Substitutions in a minibinder against a Naegleria Rho family GTPase

The chemical problem at this site was to cover exposed hydrophobic side chains while accommodating the charged and polar groups beside them. The target, a Rho family small GTPase from Naegleria, presented leucines and a proline on and around a short helix, next to strands that mixed aromatic rings with glutamates, a lysine and asparagines. The binder was a 75-residue minibinder with two helices.

Target sequence: MPSNETEIKCVVVGDGAVGKTCLVKVYVDNKFPEGYVPTVFENTYLIKEYRGLRVNLGIWDTDRLRPLSYPGANIIVLCLSIVGIKPFDNINYKWLPEVRHHCPNIPYVIAATKSDLREDPQSLKELSNKGLQPVTTEQVKEFSDEIKAFGYQECSSRLNKGVNELFELVMKAVLFPNEGANSKASSSASSADAKKKNCLLM

Starting binder: MDFEDFDYNDIDELEEALRELLRELAEEEGFDVDDFDFDEIEGEFSEEEYREFLRRLVRNYLRFLRWRRRRRQNQ

All structures and outcomes here were computed, and none was confirmed by experiment.

In the starting model, the binder's first helix and the following loop covered target Leu65, Leu68 and Pro71. Its second helix ran from target Arg64 past Trp60 to Glu5 and Glu7. Substitutions always refer to the binder, and each variant was compared with the parent sequence, meaning the best design up to that point.

1. In silico, Glu29Pro + Arg68Asp lowered affinity for the target. Glu29, in the first helix, had only grazed target Asn198, and Arg68, in the second, had grazed target Glu7. The variant could not be placed with confidence. Proline may have disturbed the helix, or aspartate may have been repelled by Glu7, but the two effects could not be separated. The starting design remained the parent sequence.

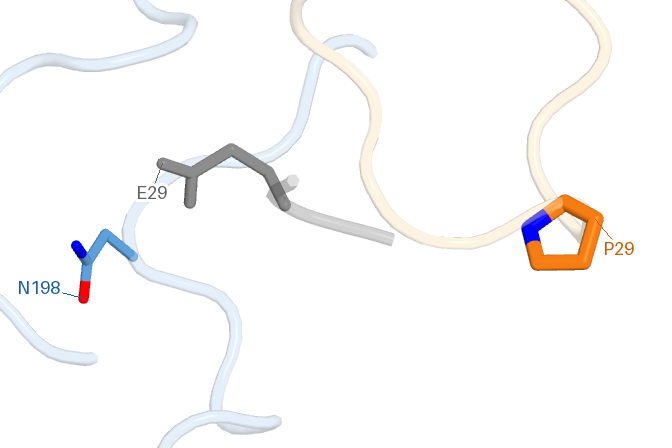
Glu29Pro near target Asn198, with the variant laid onto the earlier pose; in the close-ups the old side chain is gray, the new one orange and target residues blue. Throughout, dashed lines are the polar contacts of just the one model drawn; the discussion ignores those that don't recur across predictions.

2. Trp67Ile was predicted to bind more strongly than the parent sequence. Tryptophan, late in the second helix, had lain against target Glu5, Glu7 and Asn56. Isoleucine kept Asn56 and exchanged the two glutamates for target Tyr45. A compact aliphatic group against an aromatic ring was plausibly a better match than a bulky indole among carboxylates. The gain belonged to this single substitution, which was carried forward.

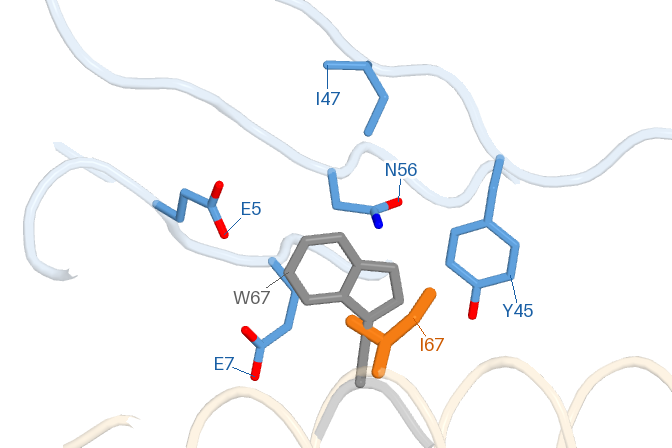
Trp67Ile with target Glu5, Glu7, Tyr45, Ile47 and Asn56.

3. For Phe31Tyr + Phe36Tyr + Arg71Gln, the computed verdict was beneficial. In the binder's loop, residue 31 left target Pro71 and just reached Asn198 and Cys199, while residue 36 kept target Leu68 and Leu201 but lost Met202. Near the end of the second helix, Arg71 had formed salt bridges with target Glu5 and Glu7. Glutamine instead hydrogen-bonded to the backbone of target Thr6 and rested against Thr6 and Glu7. Binder Asn60 and Arg63 also gained hydrogen bonds with target Asn43. The salt bridges were evidently dispensable in this combination, though no single substitution could be credited. All three were kept.

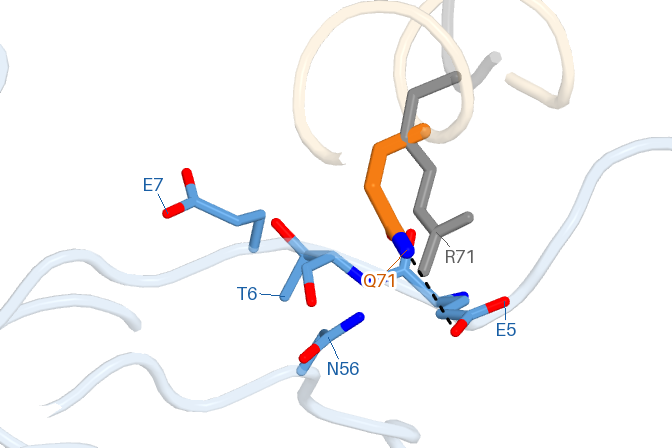
Arg71Gln with target Glu5, Thr6, Glu7 and Asn56.

4. Set against the parent sequence, Glu29Tyr + Asn60Asp bound far more weakly in the model. Glu29 had rested on target Asn198, whereas tyrosine found no lasting contact. Asn60, midway along the second helix, had hydrogen-bonded to the backbone of target Phe41 and Asn43. Aspartate, whose side chain cannot donate such bonds, paired with the side chains of target Asn43 and Tyr45. Binder Arg63 lost its bonds to Asn43, and binder Phe64 came off target Trp60. This variant alone could not show which substitution was responsible, and it was discarded.

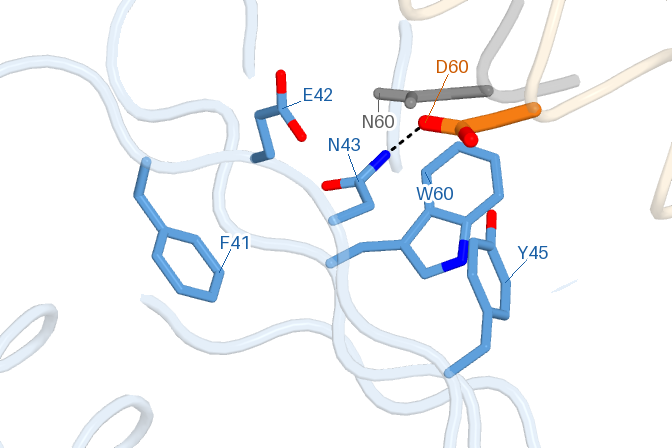
Asn60Asp with target Phe41, Glu42, Asn43, Tyr45 and Trp60.

5. Phe3Tyr + Asn60Asp was expected to raise affinity. Residue 3, near the binder's N-terminus, had no steady contact in either form. Asp60 again gave up the backbone bonds, but it hydrogen-bonded to target Asn43 and stayed against Trp60. Binder Arg59 gained a salt bridge with target Glu42, while binder Glu49 lost one with target Arg64. Aspartate was therefore acceptable here, which made Glu29Tyr the likelier cause of the previous loss. Both substitutions entered the parent sequence.

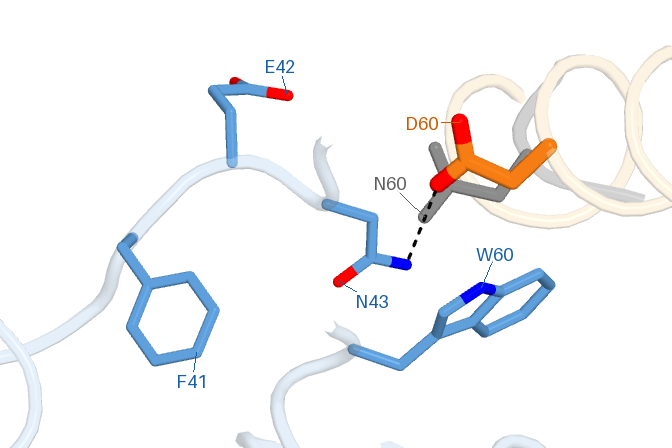
Asn60Asp with target Phe41, Glu42, Asn43 and Trp60.

6. Modelled binding of Tyr36Val + Asp60Leu was much weaker than that of the parent sequence, and no reliable pose emerged. Tyr36 had covered target Leu68 and Leu201, which the shorter valine might not span. Leucine at position 60 could not reproduce the hydrogen bond to target Asn43. Either change could have been damaging, and neither was kept.

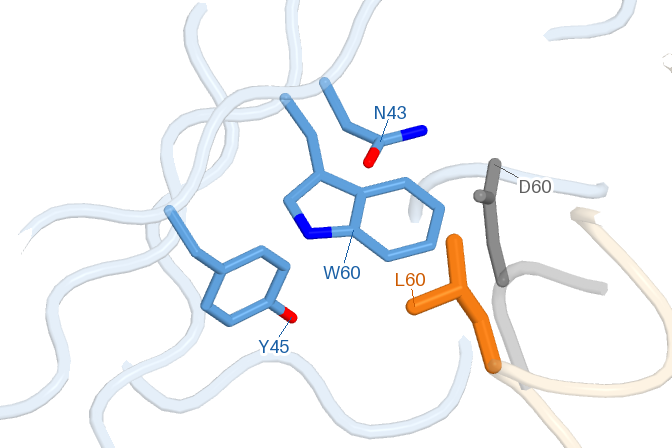
Asp60Leu with target Asn43, Tyr45 and Trp60.

7. The predicted effect of Phe45Glu + Gln71His was negligible. In the binder's loop, residue 45 traded hydrophobic contact with target Leu65 for a salt bridge with target Arg64. Histidine at position 71 still lay against target Glu5, Thr6 and Glu7, but lacked the hydrogen bond that glutamine made to the Glu7 backbone in the parent model. Gains and losses may have cancelled, or both positions may have been tolerant. The parent sequence stood.

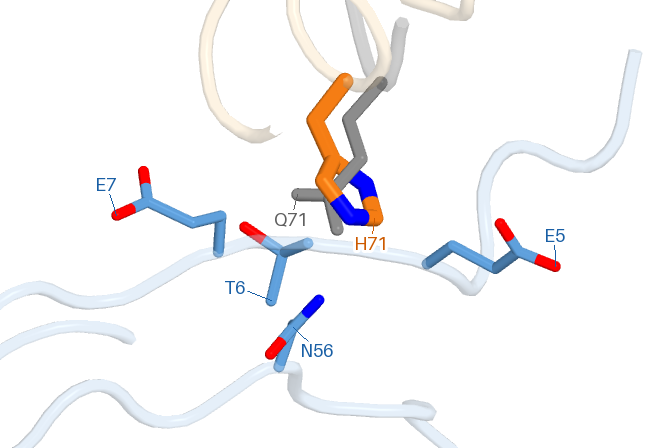
Gln71His with target Glu5, Thr6, Glu7 and Asn56.

8. Compared with the parent sequence, Tyr36Trp was predicted to bind far more weakly. Tryptophan touched the same target residues as tyrosine, Leu68 and Leu201, so the local contacts did not explain the loss. Farther away, binder Arg59, Phe64 and Ile67 lost target Glu42, Trp60 and Tyr45, respectively, although binder Asp60 gained a hydrogen bond to Tyr45. The larger ring may have altered how the second helix was seated. Tyrosine was retained.

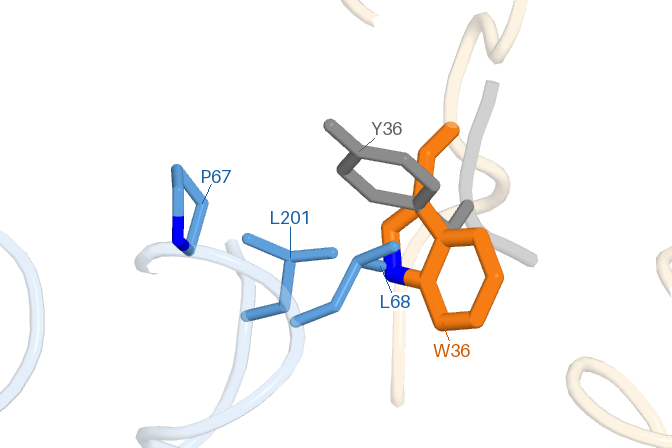
Tyr36Trp with target Pro67, Leu68 and Leu201.

9. In silico, Tyr61Val + Phe64Tyr sharply lowered affinity, leaving no trustworthy pose. Tyr61, in the second helix, had packed against target Trp60 and hydrogen-bonded to target Lys9 and the backbone of Leu68 and Pro71. Valine offered neither that reach nor a hydroxyl. Phe64 had sat among target Glu7, Lys9, Trp60 and Gly72, where an added hydroxyl might have been crowded. Losing Tyr61 seemed the more serious change, but it was not tested alone. The pair was rejected.

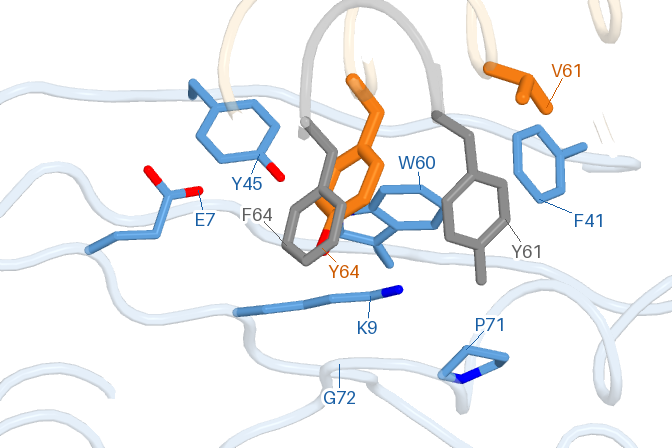
Phe64Tyr + Tyr61Val with target Glu7, Lys9, Phe41, Tyr45, Trp60, Pro71 and Gly72.

10. Leu54Ile + Gln75Leu bound much less strongly than the parent sequence in the prediction. Leu54, in the second helix, had packed against target Leu65, whereas isoleucine only brushed Leu65 and Leu68. Terminal residue 75 made no stable contact before or after. Binder Tyr50 also lost Leu65, and Phe64 and Ile67 lost target Trp60 and Tyr45. Branching closer to the backbone at position 54 may have upset helix packing, though a contribution from Leu75 could not be excluded. Neither was kept.

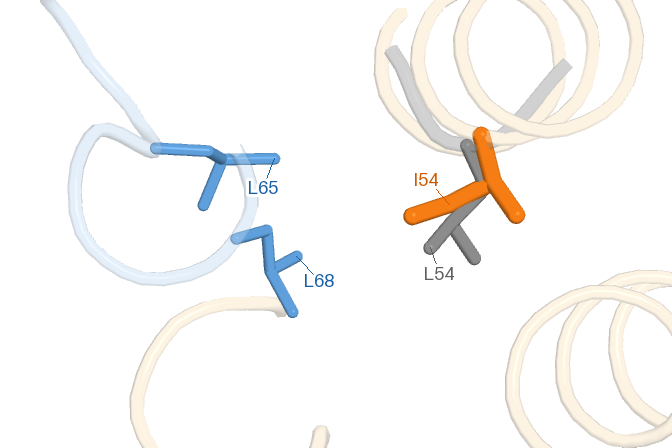
Leu54Ile with target Leu65 and Leu68.

11. The computed verdict on Leu22Lys + Asp60Pro was strongly detrimental, and the binder's placement became uncertain. Leu22, in the first helix, had covered target Pro71, so lysine brought a charge to a hydrophobic contact. Proline removed the group that bonded to target Asn43 and probably distorted the second helix as well. Both were plausible liabilities, and both were dropped.

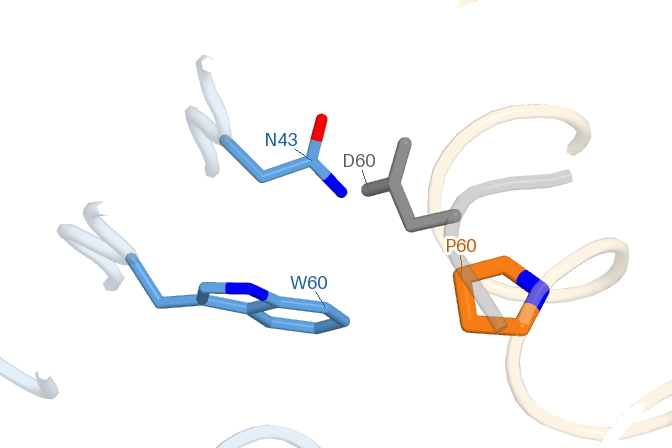
Asp60Pro with target Asn43 and Trp60.

12. Beside the parent sequence, Asp32Asn + Ile67His was modelled as a far weaker binder. Loop residue 32 had no persistent target contact in either form. Histidine at position 67 hydrogen-bonded to target Asn56 and lay against Glu5 and Glu7, but abandoned Tyr45, much as in the original tryptophan arrangement. The binder's Arg59 salt bridge and its Phe64 contact with target Trp60 also disappeared, although binder Glu49 regained target Arg64. The result fitted a preference for aliphatic packing on Tyr45, without isolating it. The parent sequence was unchanged.

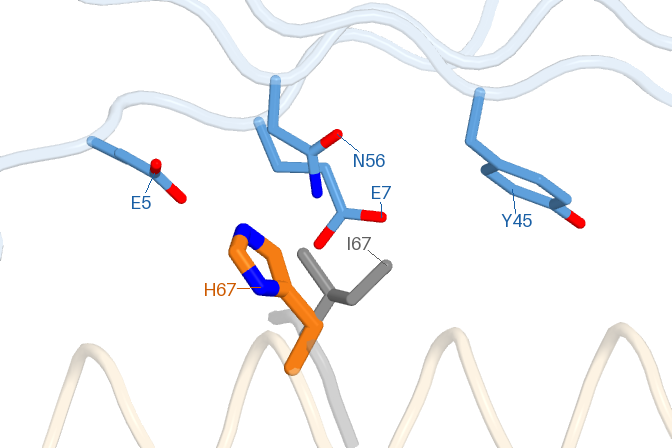
Ile67His with target Glu5, Glu7, Tyr45 and Asn56.

13. Met1Gln + Phe64Leu was expected to increase affinity. Residue 1 made no steady contact either way. Leucine at position 64 kept target Glu7 and Trp60 while releasing Lys9 and Gly72, and binder Tyr61 gained packing against target Pro71. The smaller side chain may have let that tyrosine settle more closely. Position 64 was thus the likelier source of the gain, although the two substitutions were tested only together. Both were carried forward.

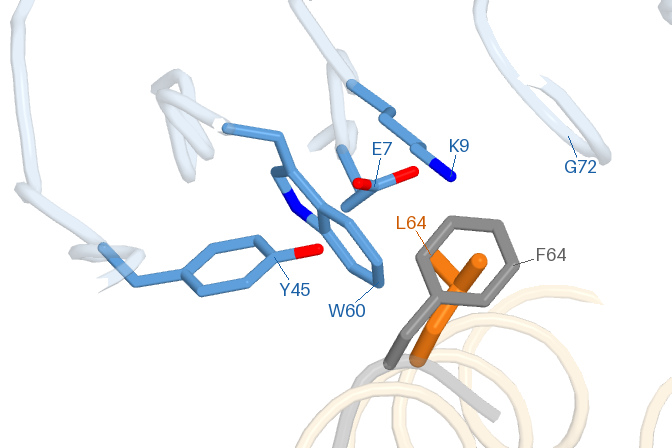
Phe64Leu with target Glu7, Lys9, Tyr45, Trp60 and Gly72.

14. Predicted binding of Arg56Tyr + Asp60Glu fell far below that of the parent sequence. Arg56, in the second helix, had just reached target Glu42, while tyrosine packed against target Phe41 and Asn43. Glutamate at position 60 kept the charge but moved its hydrogen bond from target Asn43 to Tyr45. Binder Arg59 lost its salt bridge, and binder Leu64 lost target Trp60. The extra methylene, the new ring or both may have displaced the helix. The variant was set aside.

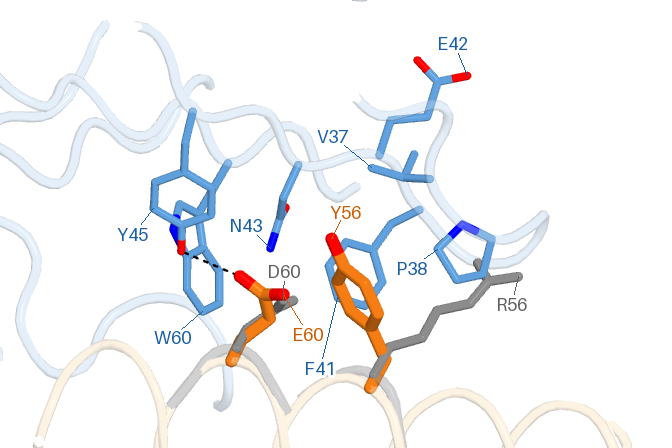
Asp60Glu + Arg56Tyr with target Val37, Pro38, Phe41, Glu42, Asn43, Tyr45 and Trp60.

15. Gly30Leu + Tyr31Val + Leu64Asn was judged highly detrimental in the calculation, and the binder shifted on the target. In the loop, Leu30 reached target Leu200 where glycine had made no steady contact, and residue 31 moved from target Asn198 to Pro71. Asn64 exchanged packing on target Glu7 and Trp60 for a hydrogen bond to the Pro71 backbone. Binder Asp60 gained a salt bridge with target Lys9, but binder Leu18, Leu22 and Leu25 all lost their hold on target Leu68 or Pro71. The new contacts apparently could not replace that hydrophobic cover, and none of the three substitutions was kept.

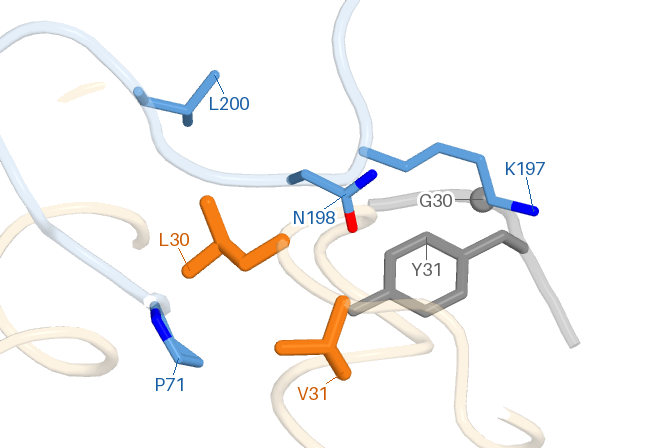
Tyr31Val + Gly30Leu with target Pro71, Lys197, Asn198 and Leu200, the old binder laid onto the new pose.

The best design overall was variant 13, which had a confidently modelled interface and was predicted to bind far better than the starting design. It carried Met1Gln + Phe3Tyr + Phe31Tyr + Phe36Tyr + Asn60Asp + Phe64Leu + Trp67Ile + Arg71Gln.

Final binder: QDYEDFDYNDIDELEEALRELLRELAEEEGYDVDDYDFDEIEGEFSEEEYREFLRRLVRDYLRLLRIRRRQRQNQ

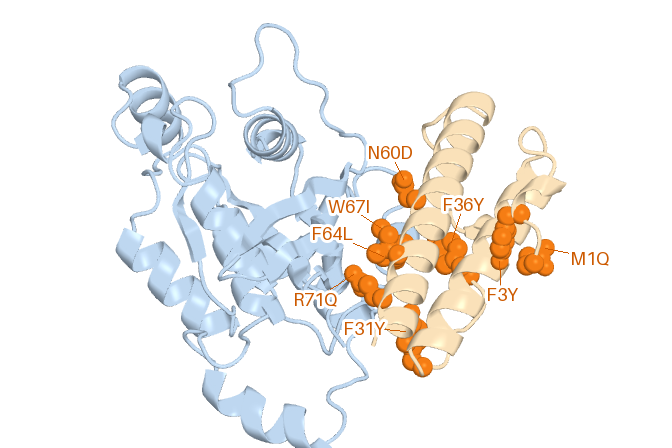
The whole final complex, with the target pale blue, the binder pale orange and side chains that differ from the start shown as orange spheres.

The predictions favored continuous hydrophobic cover of target Leu65, Leu68 and Pro71. Binder Leu18, Leu22 and Leu25 supplied it from the first helix, Tyr36, Phe38 and Ile41 from the loop, and Tyr50, Phe53 and Leu57 from the second helix. Binder Tyr61 linked this patch to target Trp60 and Lys9 through its ring and hydroxyl.

Along the target's strands, the predictions favored modest side chains: leucine at binder position 64 against Trp60, and isoleucine at 67 against Tyr45. Position 60 suited a short polar residue, aspartate or asparagine, facing target Asn43. Binder Arg59 and Arg68 met target Glu42 and Glu7, while a neutral glutamine sufficed at 71.

The clearest substitutions to avoid were tryptophan at binder positions 36 and 67, each compared in isolation. Combined variants also argued, less directly, against replacing Glu29, Leu22, Leu54 or Tyr61, against proline in the helices, against longer or nonpolar residues at 60, and against polar ones at 64 or 67. Variants that gained a hydrogen bond or salt bridge while losing contact with target Trp60 were consistently predicted to bind more weakly.